The binder covered a patch of an Actinomycetes glyoxalase where several strands lay beside loops rich in phenylalanine, proline and methionine. It was a minibinder of 93 residues and met this surface with two helices. All structures and binding effects described here were computed, and none was measured.

Target sequence: MPAPQFSPYISFPGNAAEAFAYYAEIFGGELELSKYDDFPDMSGFPFTPPPGSVAHAQLHGGLVTLAGGDGMAMEGQALPGLESDVYSYLIGLDTVEQAEALIEAMTSSGAEVAMPFELAPWGDHYGQVKDRYGVLWALVVGGSGPEGAPGQEA

Starting binder sequence: MSEEERKKEFIRQARLSMIRRLLKKKKQIEEKLEEIKNDPEKREKYERLKKLYIKVLKYIIKLIRIIEEEHGDKFSEEFIRDLESEIEELESQ

Backbone model:
Amino acid sequence: MPAPQFSPYISFPGNAAEAFAYYAEIFGGELELSKYDDFPDMSGFPFTPPPGSVAHAQLHGGLVTLAGGDGMAMEGQALPGLESDVYSYLIGLDTVEQAEALIEAMTSSGAEVAMPFELAPWGDHYGQVKDRYGVLWALVVGGSGPEGAPGQEA
Amino acid sequence: MSEEERKKEFIRQARLSMIRRLLKKKKQIEEKLEEIKNDPEKREKYERLKKLYIKVLKYIIKLIRIIEEEHGDKFSEEFIRDLESEIEELESQ
């Protein structure tokens, strides 16, 4: 058996198909996705998903590993949005240039800078962006300052 | 792993993900039913929610059977029996 795996599971409020296509473009990797319309076991399903909503998606093999889909609303209930000041996802990158390119790709496509990407007092470059869906991404490049903190060799 | 095996594994993960989300929904509905069960002004809401709850239980069992048949996973017999007993109890009310 392989080592334990970790993947965030994001429950979107109806726009998971657009979101996962965007994440595949930004982060790369392989996207697998089943909409409720294509889910093989819909007979007897107790909820009525909006057209185009996603039953399950997995993105892997690029910069991030993600899973998720669109939530199931009970009658008269709105699905919660994604914005949170509590959770963020951290991406460690090899170079400052790589991180800056990723940030530019995101900010050019609707992200807001939550914390400017710059050299921190401990020697890493660090910053945060909130993407167009409200998901908070933290980016770090270790040991990237003039003196360099003790860095990873591998 | 072949393309066909990869697609089958993705479907297995999608089905398991659906069960996990439905179990969470089941708990939410249980709490709501308990909250309103003795409120005469919410009797119609209670009955609608109970019908939904039964549908959720039945679908979970159906999906478990599909997963066991098509993917070979084994679910606890006690767990399945508890769901079945809950449906029987609710339908007898």

The binder's first helix ran from the target's strand residues E32, S34 and H56, past Y9 and Y36, to the loop residues M72 and M74. Its second helix followed the target loop from D41 to F47. Each candidate was made by mutating the best design so far, called the parent.

The first candidate combined R to L at position 6, R to H at position 21 and I to R at position 29, all in the first helix. In the parent, R6 grazed target E32, I29 touched target M74, and R21 hydrogen-bonded to target Y9, Y36 and the backbone of A55 and D70. With these mutations, affinity was expected to fall sharply, and the parent was kept. The binder could not be reliably placed on the target. Loss of the R21 network was a plausible cause, although the mutations were not separated.

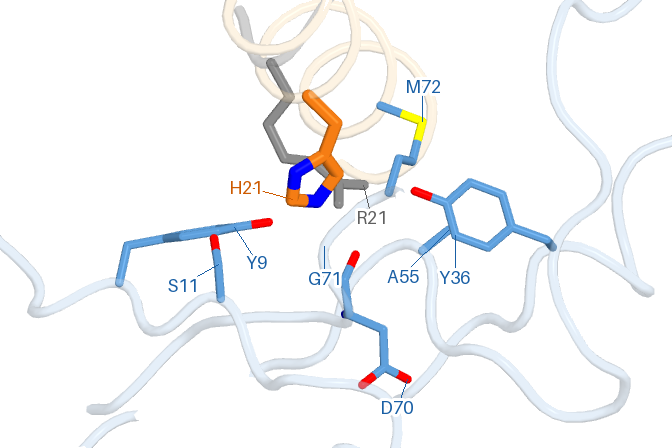
R to H at position 21 is shown near target Y9, Y36, A55 and D70, with the old side chain gray, the new one orange and target residues blue. Each close-up shows one of several predicted models, with close polar atoms joined by dashes; the discussion ignores those that don't recur across predictions.

L to N at position 63 changed a second-helix leucine that rested against target D41. In this binder, the mutation reduced predicted binding and was discarded. The asparagine hardly reached D41, and binder K62 lost its hydrogen bond to the backbone of target S43. Asparagine favors helices less than leucine does and may have supported this stretch less well.

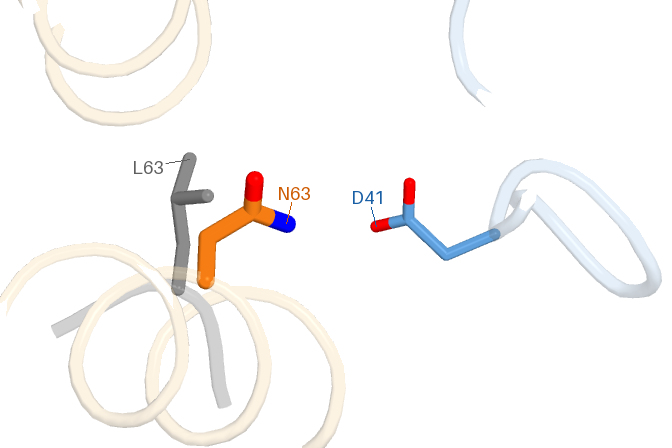
L to N at position 63 is shown beside target D41.

Y to F at position 59 removed the hydroxyl from a second-helix tyrosine that lay against target G44, F45 and P46 and hydrogen-bonded to the backbone of D41. The mutation could be regarded as an upgrade to predicted binding, and the candidate became the parent. The ring kept its packing partners and added target M42, which binder M18 now also touched, while binder A14 and R15 reached target F39. Better nonpolar packing apparently outweighed the lost hydrogen bond.

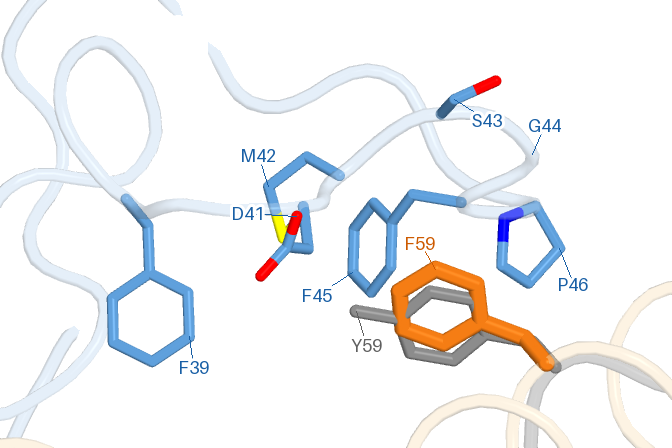
Y to F at position 59 is shown with target D41, M42, G44, F45 and P46.

The next candidate carried Q to K at position 13, I to V at position 29 and E to R at position 70. Binder Q13 had brushed target H56 and Q58, I29 had touched target M74, and E70 had sat near the similarly charged target D41. The mutations seemed to leave modelled affinity lower and were dropped. K13 and V29 kept the same partners, R70 found no stable contact, and binder R21 stopped packing against target Y9. Removing a likely repulsion was not enough in this combination.

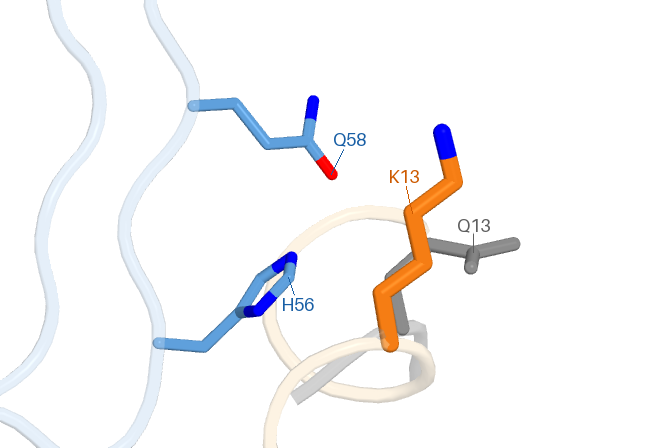
Q to K at position 13 is shown with target H56 and Q58.

A to T at position 14 enlarged a first-helix residue that touched target F39 and H56. The mutation was predicted to be unfavorable for binding, and the parent stood. Threonine touched the same residues without gaining a hydrogen bond to the target, while binder R21 and K62 lost packing against target Y9 and D41, respectively. An unpartnered hydroxyl at the interface may have been costly.

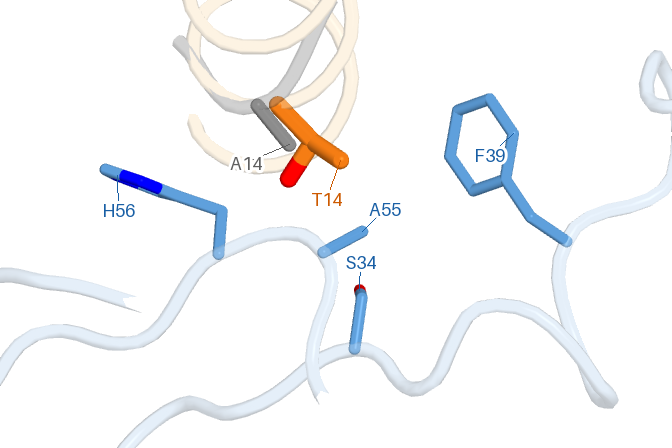
A to T at position 14 is shown among target S34, F39, A55 and H56.

I to R at position 66 placed a positive charge where the second helix leaned on target D41. With this mutation, affinity was expected to stay about the same, so the parent was retained. The arginine kept the contact and formed a salt bridge with D41. Such pairs often yield little, because both charges must give up some water to meet.

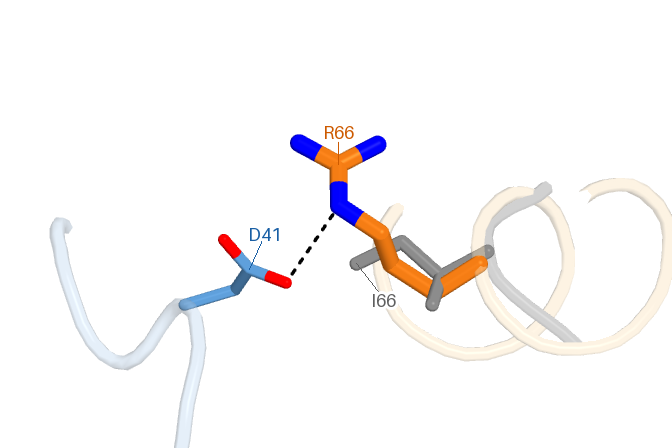
I to R at position 66 is shown beside target D41.

I to D at position 11 replaced a first-helix residue in light contact with target F39 and P40. In this binder, the mutation weakened computed binding and was not kept. The aspartate made no lasting target contact, and binder M18 lost target M42. A short, acidic side chain was probably a poor match for nonpolar residues on a loop that also carried an aspartate.

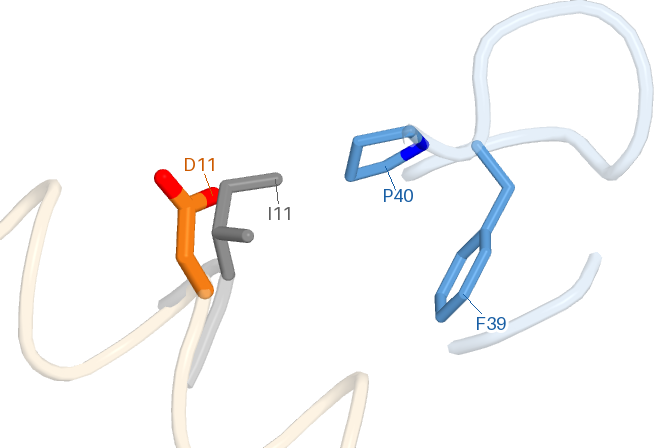
I to D at position 11 is shown with target F39 and P40.

K to W at position 32 put a bulky ring on the first helix where lysine had touched target M74. It amounted to a large downgrade in predicted binding and was rejected. Tryptophan still touched M74, but binder K25 no longer did. That modest rearrangement did not explain so large a loss.

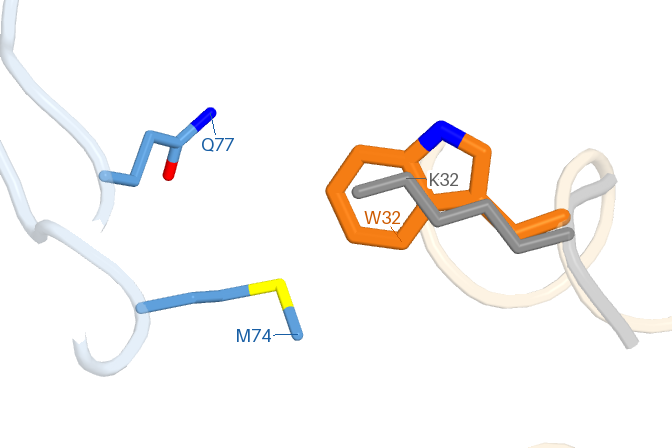
K to W at position 32 is shown with target M74 and Q77.

L to R at position 22 altered a first-helix leucine nestled against target F47 and M72. The mutation appeared to leave predicted affinity much lower, and leucine was retained. Arginine touched target F45 and M72 and hydrogen-bonded to the backbone of M42, but both it and binder V56 lost target F47. Binder I29 also lost target M74. A charge in this hydrophobic cluster probably cost more than the hydrogen bond returned.

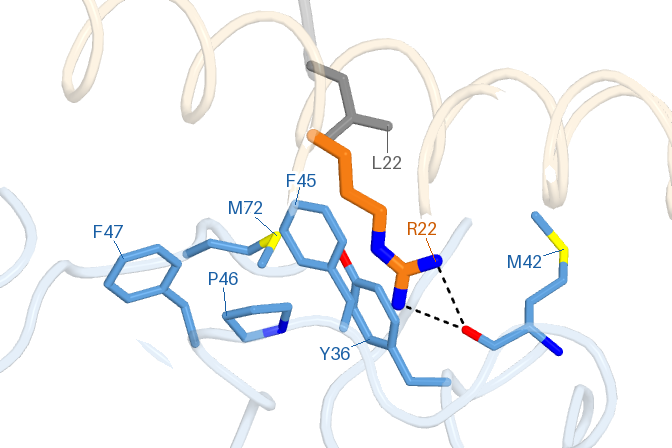
L to R at position 22 is shown among target M42, F45, F47 and M72.

R to Y at position 15 exchanged a first-helix arginine that lay against target F39 and formed a salt bridge with D41. The mutation was computed to be unfavorable for binding and was set aside. Tyrosine kept the F39 contact but could not make the salt bridge, and binder I66 also lost target D41. A new salt bridge from binder K62 to D41 apparently did not compensate.

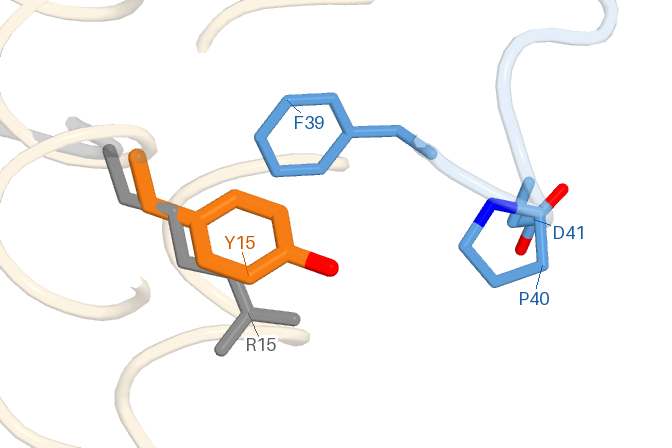
R to Y at position 15 is shown with target F39, P40 and D41.

K to R at position 62 changed a second-helix lysine that rested on target D41 and hydrogen-bonded to the backbone of D41 and S43. With this mutation, affinity was expected to decrease, and the parent was kept. Arginine preserved the hydrogen bonds but not the packing, suggesting that its broad, flat tip fitted the loop less well.

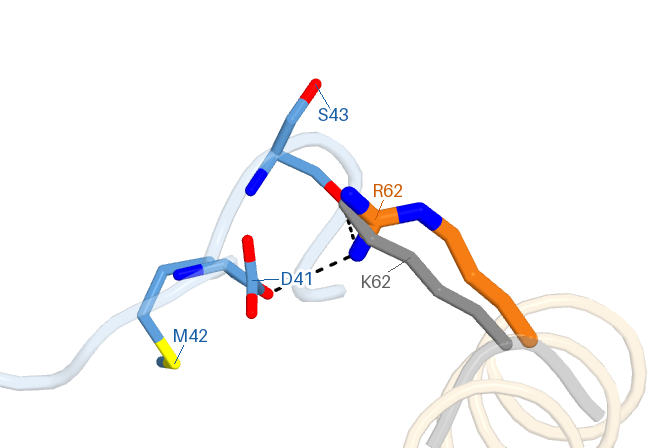
K to R at position 62 is shown with target D41, M42 and S43.

K to N at position 62 put a short, neutral side chain in place of the same link to target D41 and S43. In this binder, the mutation reduced modelled binding, so lysine stayed. Asparagine held no consistent target contact, and binder M18 and L22 lost target M42 and F47, respectively. Together, the two substitutions suggested that both the reach and the shape of lysine mattered.

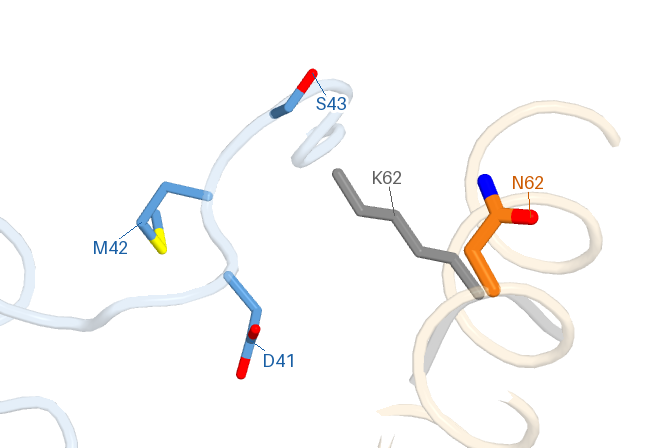
K to N at position 62 is shown with target D41, M42 and S43.

Another candidate joined F to Q at position 10, S to A at position 17 and K to A at position 25, all in the first helix. Binder F10 had covered target E32, L33, S34, H56 and Q58, and S17 had touched target H56 and hydrogen-bonded to Y9. Binder K25 had lain against target F47, M72 and M74, bonding to the M72 backbone. The combination could be counted an upgrade to predicted binding and became the parent. Q10 touched target E32 and hydrogen-bonded to S34 and the H56 backbone, A17 made only glancing contacts, and A25 kept target F47. Binder R6 gained a salt bridge with target E32, while R21 lost target Y9. Polar pairing with the strands may have helped, but no single mutation could be credited.

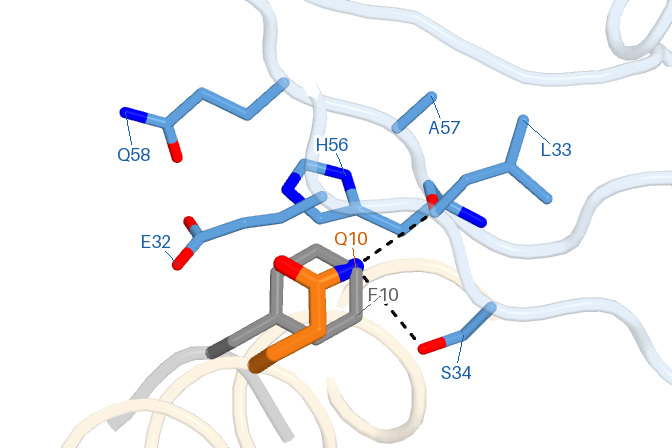
F to Q at position 10 is shown with target E32, S34, H56 and Q58.

A to V at position 14 added a branched, nonpolar side chain where alanine now touched only target F39. The mutation seemed to leave computed affinity lower and was not adopted. Valine added a contact with target H56, but binder Q10 traded its hydrogen bond with target S34 for one with E32, and binder R6 lost its salt bridge. The extra bulk may have disturbed these polar neighbors without supplying a hydrogen bond itself.

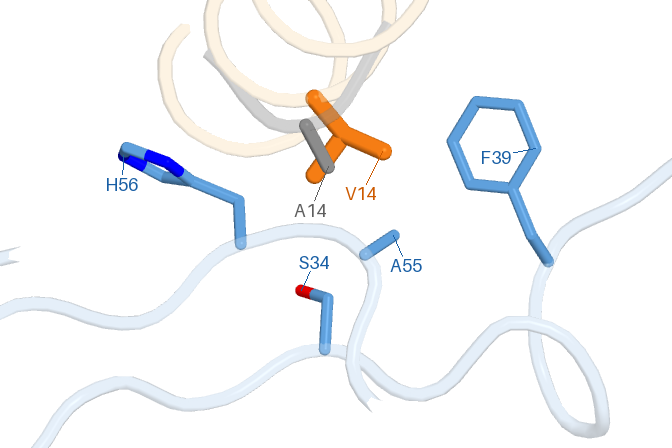
A to V at position 14 is shown among target S34, F39, A55 and H56.

R to L at position 15, R to V at position 21 and F to Y at position 59 were tried together. In the parent, R15 touched target F39, R21 touched target M72 and bonded to Y36 and the A55 and D70 backbones, and F59 lay against target M42, G44, F45 and P46. The set was predicted to be unfavorable for binding and was discarded. L15 kept target F39, V21 kept only target M72, and Y59 exchanged target M42 for a hydrogen bond to the D41 backbone. Both the lost R21 bonds and the reversal of an earlier gain probably contributed.

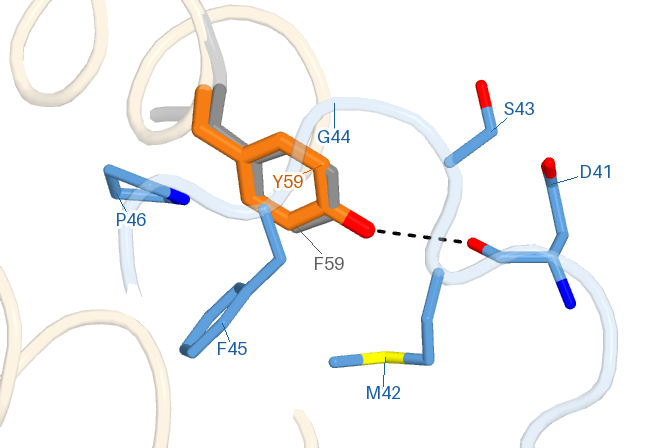
F to Y at position 59 is shown along the target loop from D41 to P46.

A to T at position 14 was then made in the parent carrying Q10, A17 and A25, whose A14 touched target F39. With this mutation, affinity was expected to increase, and the candidate was adopted. Threonine touched target S34, F39, A55 and H56 and hydrogen-bonded to S34, while binder Q10 kept its own bond to that serine. The hydroxyl now had a partner, which could explain why it outperformed both valine and the same mutation in the earlier parent. The value of a side chain thus appeared to depend on its neighbors.

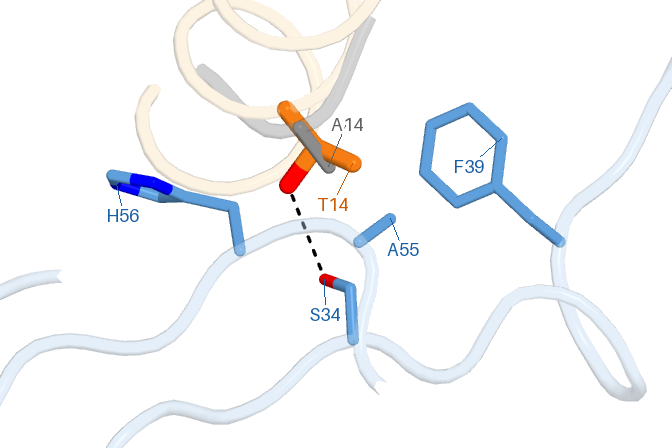
A to T at position 14 is shown with target S34, F39, A55 and H56.

This candidate was the best overall, with a confidently modelled interface and far better predicted binding than the start. It carried F to Q at position 10, A to T at position 14, S to A at position 17, K to A at position 25 and Y to F at position 59.

Final binder sequence: MSEEERKKEQIRQTRLAMIRRLLKAKKQIEEKLEEIKNDPEKREKYERLKKLYIKVLKFIIKLIRIIEEEHGDKFSEEFIRDLESEIEELESQ

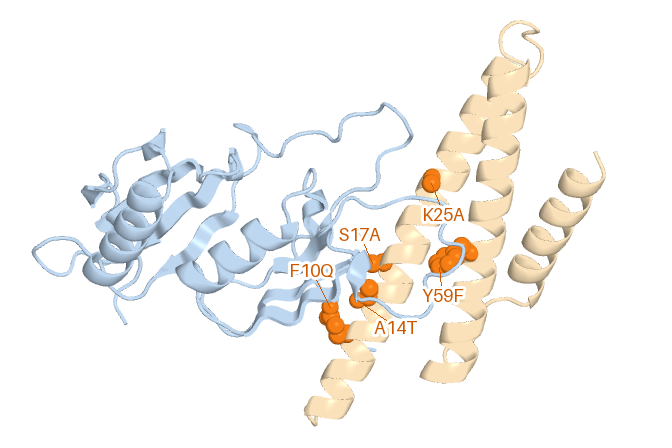
The whole final complex is shown with the target pale blue, the binder pale orange and side chains that differ from the start as orange spheres.

The predictions favored a binder that met the target's strands with hydrogen bonds and its loops mainly with nonpolar packing. At the strands, they favored binder Q10 and T14 bonded to target S34, in the company of alanines at positions 17 and 25. Binder R21 reached target Y36 and nearby backbone, and both candidates that replaced it fared worse, though each carried other mutations. Against the target's F39, M42, F45, P46 and F47, the favored binder presented I11, M18, L22, L52, V56 and F59, with phenylalanine preferred to tyrosine at the last of these. Around target D41, the predictions favored keeping binder R15, K62 and L63, while another salt bridge from position 66 brought no clear gain. They disfavored aspartate at position 11, valine or an unpartnered threonine at position 14 and, more strongly, arginine at position 22 and tryptophan at position 32.